# Side-chain swaps in a minibinder against a Pcc1-like subunit

The target was the KEOPS complex Pcc1-like subunit from Haloferacaceae.

Target sequence: MYLSHPVRRMRDDPLDDEVAELRVEPADDDARAALETRVESLGGSLERELRFGGVVVSLAESAVTDLCELDGIERIETVDTLGY

Starting binder sequence: MKFKSEDELRRFFIKKFDKVFDELEKRKGIEFDDDDEELFLKYEDEIREIIKKIFSDFSEFFKEFLKRGNSKKNERFRKRIRIFRLFIRILLR

Folding the sequences together gives this model.
């Protein structure tokens, strides 16, 4: 699983009351379903779907550790604020 | 650049360094932990270049941060961000 540097910082040292917007790439449809369920259970939102099976989610930085514990996730990174 | 509280200043600082280290890792194809002093020193010149590109007023920002340095919240922030001492070296060089 690849985690970008900001995601690793959020996993290890989250800022209280900050929201993360993350691009997540599940390996398959089962992992994607688990991802969507976990994001909802953590109080986050599914913001949009990306081409090739990725999704953009938003959730508290304090919840990022739980997100990183999911099986079947290939990549988690922050959304590029300059481009999109 | 105006900050209403020390907490707002620290959050801004942390978010800027998220972007600096994200950029460094993308350029070099490495995983960089922010408490890895050897990697920080190895790439010190490139980190300085990235800071100049992303955070052009870093010197003035950091001077303002140091002026507020006696609070307990600033001390906890420095303990949590081990690279803080290394950034002092970048500014003083």
């Amino acid at each position: 699983m690849y985690l970008s540097h900001p995601v690793r910082r959020m996993r290890d040292d989250p800022l209280d009351d900050e929201v993360a917007e993350l691009r997540v790439e599940p390996a398959d449809d089962d992992a994607r379903a688990a991802l969507e369920t976990r994001v909802e259970s953590l109080g986050g939102s599914l913001e949009r779907e990306l081409r090739f099976g990725g999704v953009v989610v938003s959730l508290a930085e304090s919840a990022v550790t739980d997100l990183c514990e999911l099986d079947g996730i290939e990549r988690i990174e922050t959304v590029d604020t300059l481009g999109y | 650049m105006k900050f209403k509280s020390e907490d707002e200043l620290r959050r801004f600082f942390i978010k800027k360094f998220d972007k600096v280290f994200d950029e460094l890792e993308k350029r070099k194809g490495i995983e960089f932990d922010d408490d890895d002093e050897e990697l920080f020193l190895k790439y010190e010149d490139e980190i300085r270049e990235i800071i100049k590109k992303i955070f052009s007023d870093f010197s003035e920002f950091f001077k303002e941060f140091l002026k507020r340095g006696n609070s307990k919240k600033n001390e906890r922030f420095r303990k949590r961000i081990r690279i803080f001492r290394l950034f002092i070296r970048i500014l003083l060089r």

All structures and binding effects described here were computed, not measured.

## Helix 1 and the following loop

The first variant was Ile14→Met + Asp18→Lys. In binder helix 1, Ile14 had rested against target Arg9 and Leu15, while Asp18 had touched target Pro6 and formed a salt bridge with Arg9. The modelled interaction got far weaker, and the starting design was retained. No reliable pose emerged. Lysine facing arginine probably replaced attraction with repulsion, although the methionine may also have hurt.

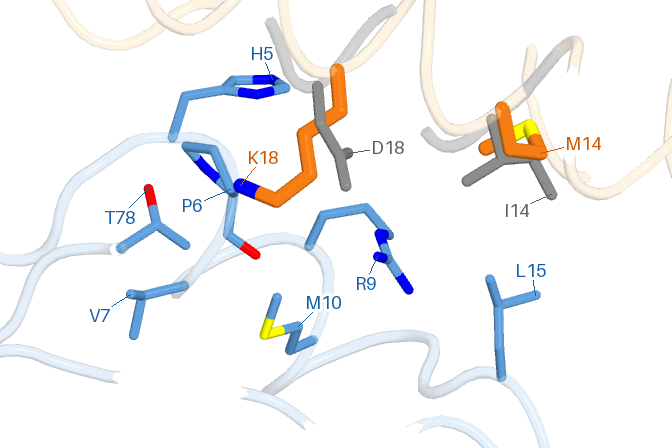
Ile14→Met + Asp18→Lys, laid onto the earlier pose near target Pro6, Arg9 and Leu15, with old side chains gray, new ones orange and target residues blue. In every panel, a dashed line is a polar contact in that particular model; the text goes by what most predictions agree on, which may be fewer bonds.

In Arg10→Met + Glu31→Pro, Arg10 had no steady target contact, and the loop residue Glu31 had leaned on target Arg8. This variant was expected to be a stronger binder and became the best design so far. Met10 stayed unengaged and Pro31 only grazed Arg8, but binder Glu25 gained hydrogen bonds to target Tyr2 and the His5 backbone. Proline may have steadied the loop, though neither swap was tested alone.

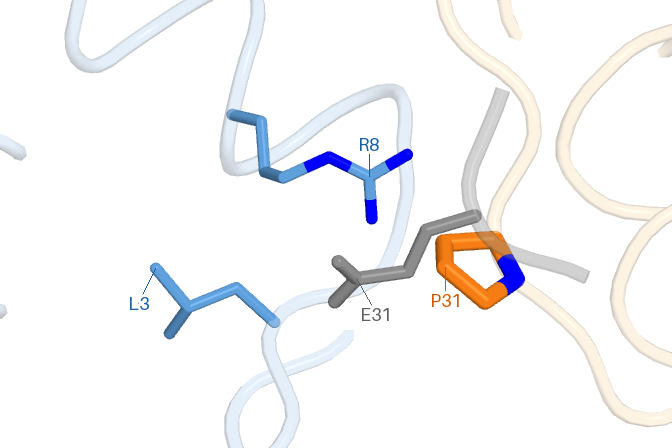
Glu31→Pro beside target Leu3 and Arg8.

Arg11→Tyr + Phe12→Leu replaced an arginine that touched target Leu15, hydrogen-bonded to the Asp16 backbone and paired with Glu18. Phe12 had no lasting contact. The modelled interaction was essentially unchanged, and the swaps were not kept. Tyr11 preserved the Leu15 and Asp16 contacts and lay against Glu18, perhaps offsetting the lost salt bridge. Leu12 found no partner.

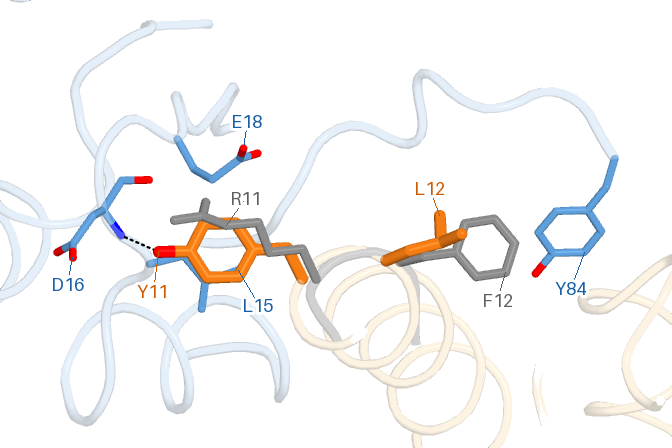
Arg11→Tyr + Phe12→Leu with target Leu15, Asp16, Glu18 and Tyr84.

Next came Glu25→Leu + Phe32→Ala. Glu25 had bonded to target Tyr2, His5 and Arg8, and the Phe32 backbone to the latter two. The result was expected to be a weaker binder and was dropped. Leu25 scarcely reached His5, while Ala32 kept the Arg8 backbone bond and touched Tyr2. Binder Asp33 also lost its salt bridge to Arg8. The loss of these polar links probably outweighed new contacts elsewhere.

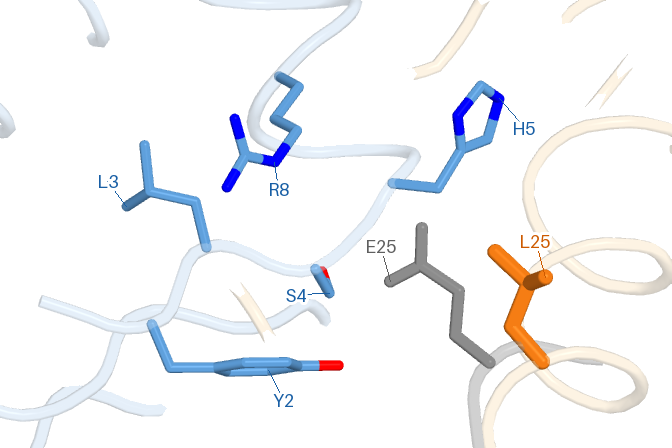
Glu25→Leu near target Tyr2, His5 and Arg8.

Asp18→Asn + Phe32→Leu + Arg80→Gly changed three regions. Asp18 had paired with target Arg9, the Phe32 backbone had bonded to target His5 and Arg8, and Arg80 in helix 4 had paired with target Asp13 while lying near Arg9. The modelled interaction became much weaker, and the variant was discarded. It had no dependable pose to inspect, but removing two salt-bridging charges was a plausible cause.

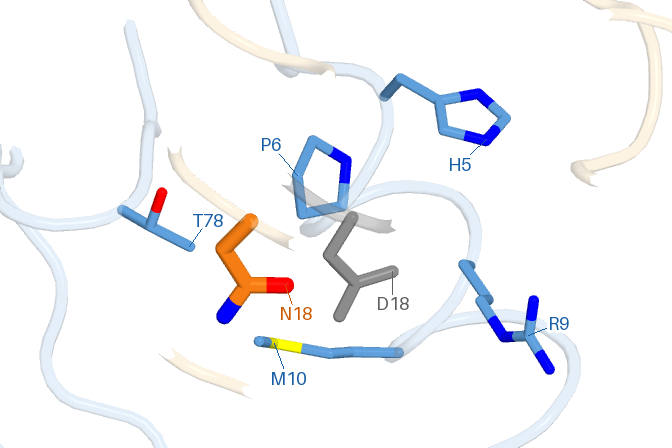
Asp18→Asn with target His5, Pro6 and Arg9.

## Target Leu82 and the surrounding interface

In Leu9→Ala + Lys19→Leu + Arg80→Tyr, Leu9 had no regular partner, Lys19 in helix 1 had brushed target Thr81 and Leu82, and Arg80 had paired with target Asp13 beside the like-charged Arg9. The modelled interaction got stronger, and all three swaps were carried forward. Leu19 still made only light contact and Tyr80 just reached Arg9, but binder Glu23 and Ile54 now settled against Leu82. Less repulsion near Arg9 and a more hydrophobic setting for Leu82 could both have helped.

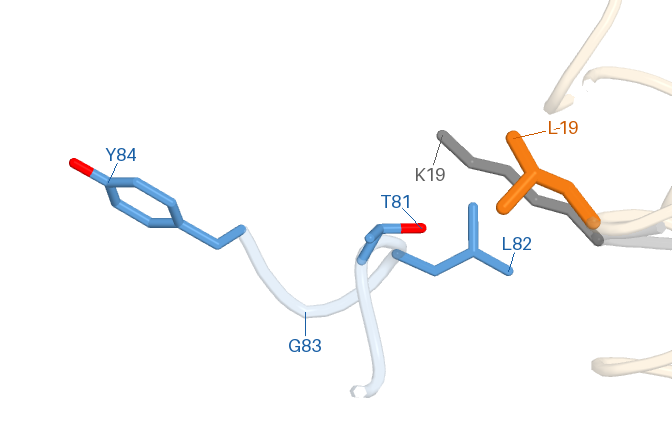
Lys19→Leu beside target Thr81, Leu82, Gly83 and Tyr84.

Phe32→Met + Arg76→Trp altered the loop residue whose backbone bonded to target Arg8 and a helix 4 arginine paired with target Asp13. The variant was expected to be a weaker binder and was set aside. Met32 kept the backbone bond, Trp76 lay against target Leu15, and binder Lys79 took up the pairing with Asp13. These contacts did not clearly explain the decline.

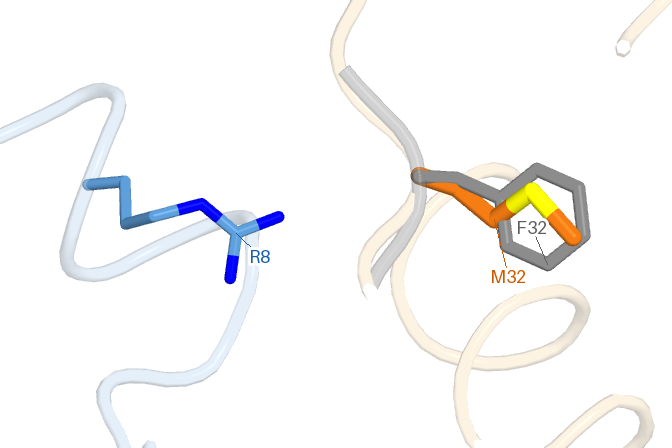
Phe32→Met next to target Arg8.

Before Arg11→Glu + Leu19→Glu + Phe32→Tyr, Arg11 had bonded to target Asp16 and Glu18, Leu19 had skimmed target Thr81 and Leu82, and the Phe32 backbone had held target Arg8. The modelled interaction weakened, so the best design so far stood. Glu11 touched target Leu15 but faced the negative Glu18, Glu19 lost contact, and Tyr32 kept the backbone bond. Binder Lys15 switched from target Glu61 to Glu18. Repulsion at position 11 was a likely contributor.

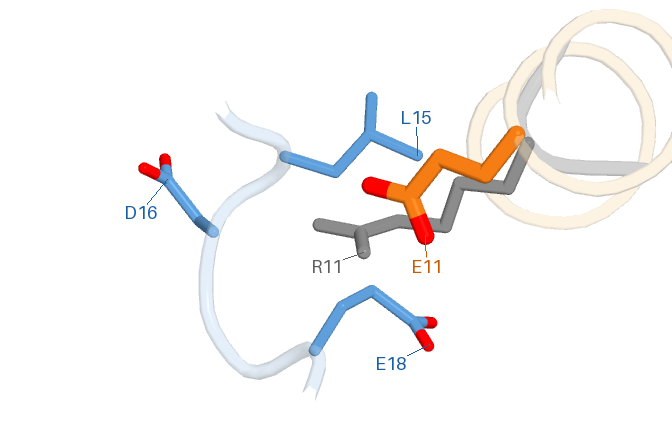
Arg11→Glu with target Leu15, Asp16 and Glu18.

## The target's N-terminal segment

Asp22→Glu + Glu25→Asp lengthened a helix 1 acid resting on target Pro6 and shortened the one bonded to target Tyr2, His5 and Arg8. Predicted binding stayed about level, and neither swap was adopted. Glu22 added hydrogen bonds to target Ser4 and Thr78, though it approached the like-charged Glu77. Asp25 retained only the bond to the His5 backbone. Gains at one position may have balanced losses at the other.

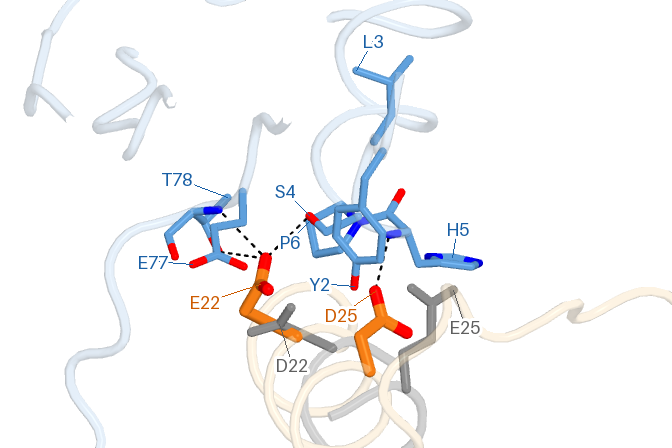
Asp22→Glu + Glu25→Asp among target Ser4, His5, Pro6, Glu77 and Thr78.

Phe21→Gln + Glu25→Asn + Pro31→Asp replaced a ring lying against target His5, the same well-connected glutamate, and a proline at the edge of target Arg8. A weaker binder was expected from this combination, which was not kept. Gln21 hydrogen-bonded to His5 and Asp31 paired with Arg8, but Asn25 hardly reached target Tyr2, and binder Phe32 and Asp33 both lost their bonds to Arg8. The new links apparently could not replace the old network.

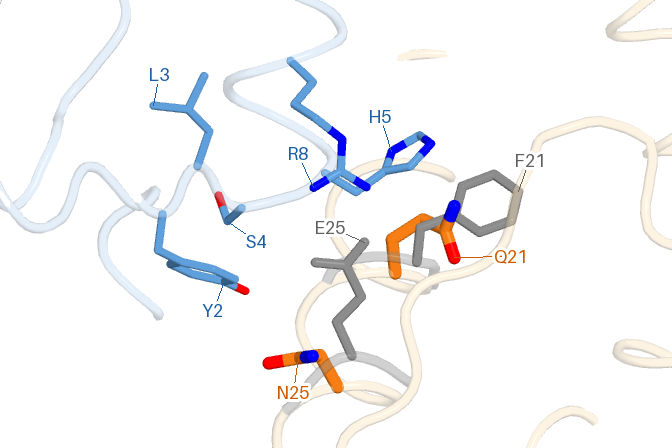
Phe21→Gln + Glu25→Asn near target Tyr2, His5 and Arg8.

In Asp18→Ser + Asp34→Thr, Asp18 had contacted target Pro6 and Arg9, and Asp34 in the loop had hydrogen-bonded to target His5. The modelled interaction got far weaker, and both aspartates were retained. Ser18 still touched Pro6 but lacked the Arg9 salt bridge, while Thr34 made no steady contact. Every variant that removed the negative charge at position 18 fared very badly, suggesting that this salt bridge mattered, although other swaps always came along.

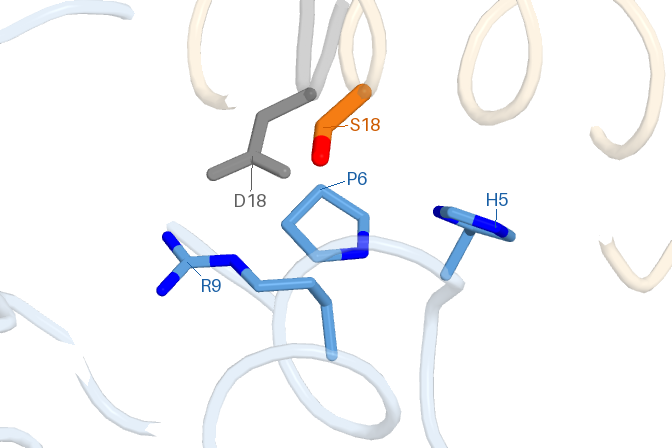
Asp18→Ser facing target His5, Pro6 and Arg9.

## The target loops around Leu82 and Leu15

Ile54→Ala trimmed a helix 2 side chain that rested on target Leu82. This single swap was expected to give a stronger binder and entered the best design so far. Ala54 still touched Leu82, and binder Leu19 now packed properly against target Thr81 and Leu82. The smaller residue probably left room for the target loop to settle against helix 1.

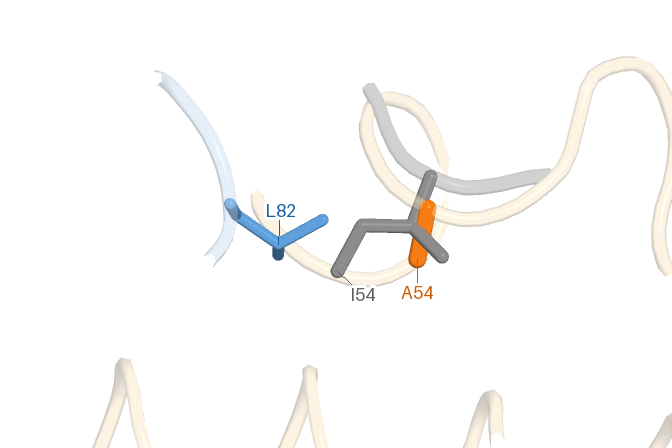
Ile54→Ala beside target Leu82.

Leu19→Lys + Asp33→Val changed the leucine lying against target Asp80, Thr81 and Leu82, and the loop aspartate paired with target Arg8. The modelled interaction got weaker, and the swaps were dropped. Lys19 touched only Thr81, Val33 had no stable partner, and binder Glu25 lost its hydrogen bond to target Tyr2. Reduced hydrophobic packing, the missing salt bridge or both could have been responsible.

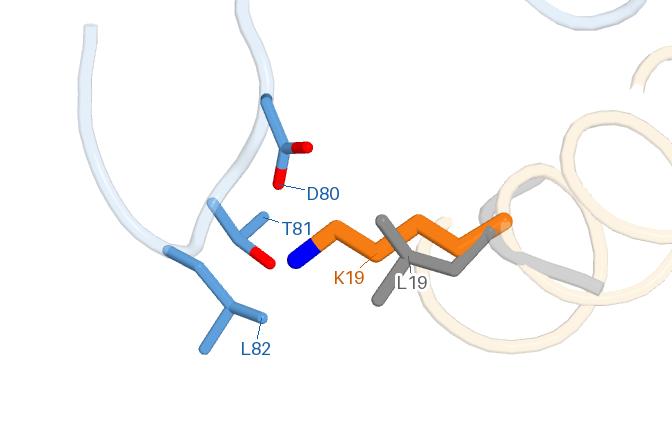
Leu19→Lys with target Asp80, Thr81 and Leu82.

In Arg11→Tyr + Lys79→Arg, Arg11 had engaged target Leu15, Asp16 and Glu18, and Lys79 in helix 4 had paired with target Asp13. The variant was expected to be a far weaker binder and was discarded. Tyr11 again traded the Glu18 salt bridge for packing. Arg79 held Asp13 but approached the positive target Arg9, and binder Glu25 lost its hydrogen bonds to target Tyr2 and His5. These changes may have added up, but tyrosine had been tolerated earlier, and the size of the drop remained unexplained.

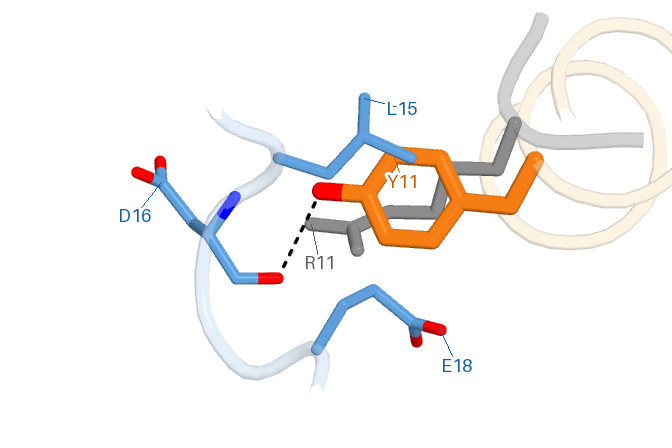
Arg11→Tyr against target Leu15, Asp16 and Glu18.

## Target Pro6 and binder helix 4

Asp22→Leu + Ile81→Phe replaced an acid resting on target Pro6 and a helix 4 residue with no steady target contact. The modelled interaction grew stronger, and both swaps were kept. Leu22 stayed on Pro6 and Phe81 remained unengaged, while binder Tyr80 now pressed against target Arg9 and Asp13. Binder Phe32 lost a backbone bond to target His5. Leucine may have suited the nonpolar proline ring, and Phe81 may have repositioned its neighbor, but their effects could not be separated.

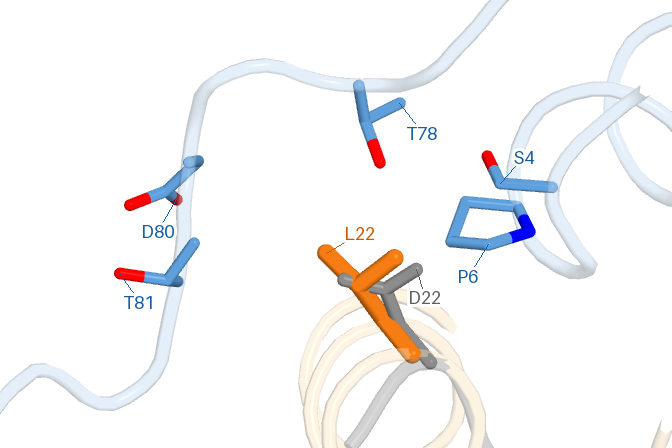
Asp22→Leu near target Ser4, Pro6 and Thr78.

With Leu22→Ala + Phe65→Ala + Lys79→Arg, the contacts involved were Leu22 on target Pro6 and Lys79 with target Asp13. Phe65 in helix 3 had no consistent partner. The variant was expected to bind about equally well and was not adopted. Ala22 still met Pro6, and Arg79 paired with Asp13, this time without crowding target Arg9. Binder Lys53 and Arg76 lost some contacts. A large side chain seemed unnecessary at position 22.

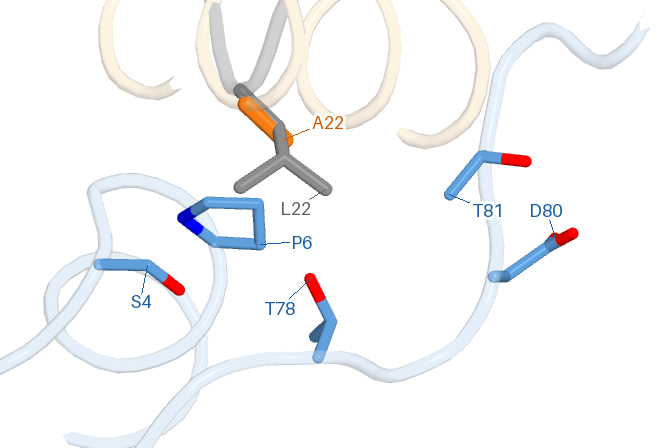
Leu22→Ala near target Ser4, Pro6 and Thr78.

Arg76→Lys exchanged a residue that paired with target Asp13, hydrogen-bonded to the Pro14 backbone and touched Leu15. The modelled interaction hardly changed, so arginine stayed. Lys76 kept only the salt bridge, which suggested that the other contacts added little.

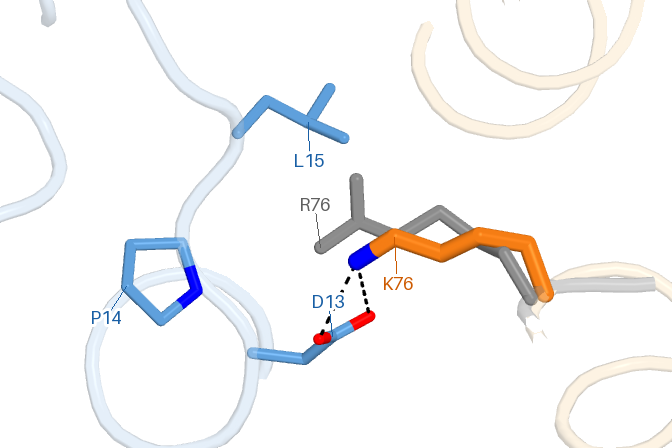
Arg76→Lys beside target Asp13, Pro14 and Leu15.

## The whole interface

The best design overall carried Leu9→Ala + Arg10→Met + Lys19→Leu + Asp22→Leu + Glu31→Pro + Ile54→Ala + Arg80→Tyr + Ile81→Phe. It was expected to be a far stronger binder than the starting design, and its interface was predicted with confidence.

Final binder sequence: MKFKSEDEAMRFFIKKFDLVFLELEKRKGIPFDDDDEELFLKYEDEIREIIKKAFSDFSEFFKEFLKRGNSKKNERFRKYFRIFRLFIRILLR

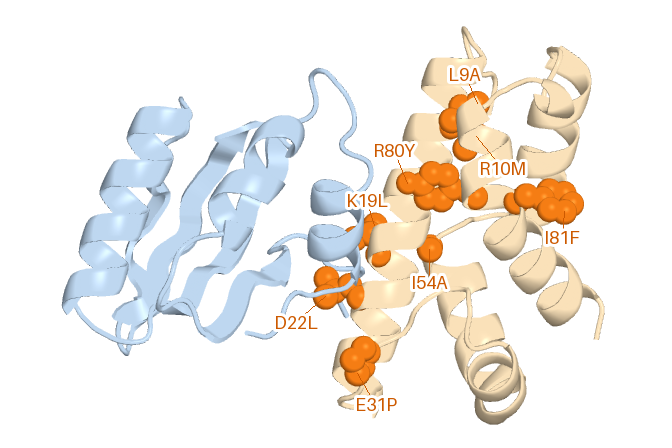
The final complex, with the target pale blue, the binder pale orange and side chains that differ from the start as orange spheres.

The predictions favored a binder that matched the target's charges. Acids at binder positions 18, 25 and 33 met target Arg9 and Arg8, with the length of Glu25 apparently helping it reach target Tyr2 as well. Basic residues at binder positions 11, 76 and 79 met target Glu18 and Asp13, and lysine served about as well as arginine at 76.

Around these pairs, the predictions favored nonpolar and aromatic packing: leucine at 19 and a small alanine at 54 for target Leu82, leucine or alanine at 22 for target Pro6, and tyrosine at 80 beside target Arg9. Binder Ile14 and Phe21 supplied further packing, and the favored loop held Pro31 and Phe32. Among the improving swaps, only Ile54→Ala was isolated.

The predictions argued against removing the charge at binder position 18, neutralizing 25 or 33, placing an acid at 11, putting a charge at 19 or replacing Phe32, though each of these cautions came from variants with several swaps.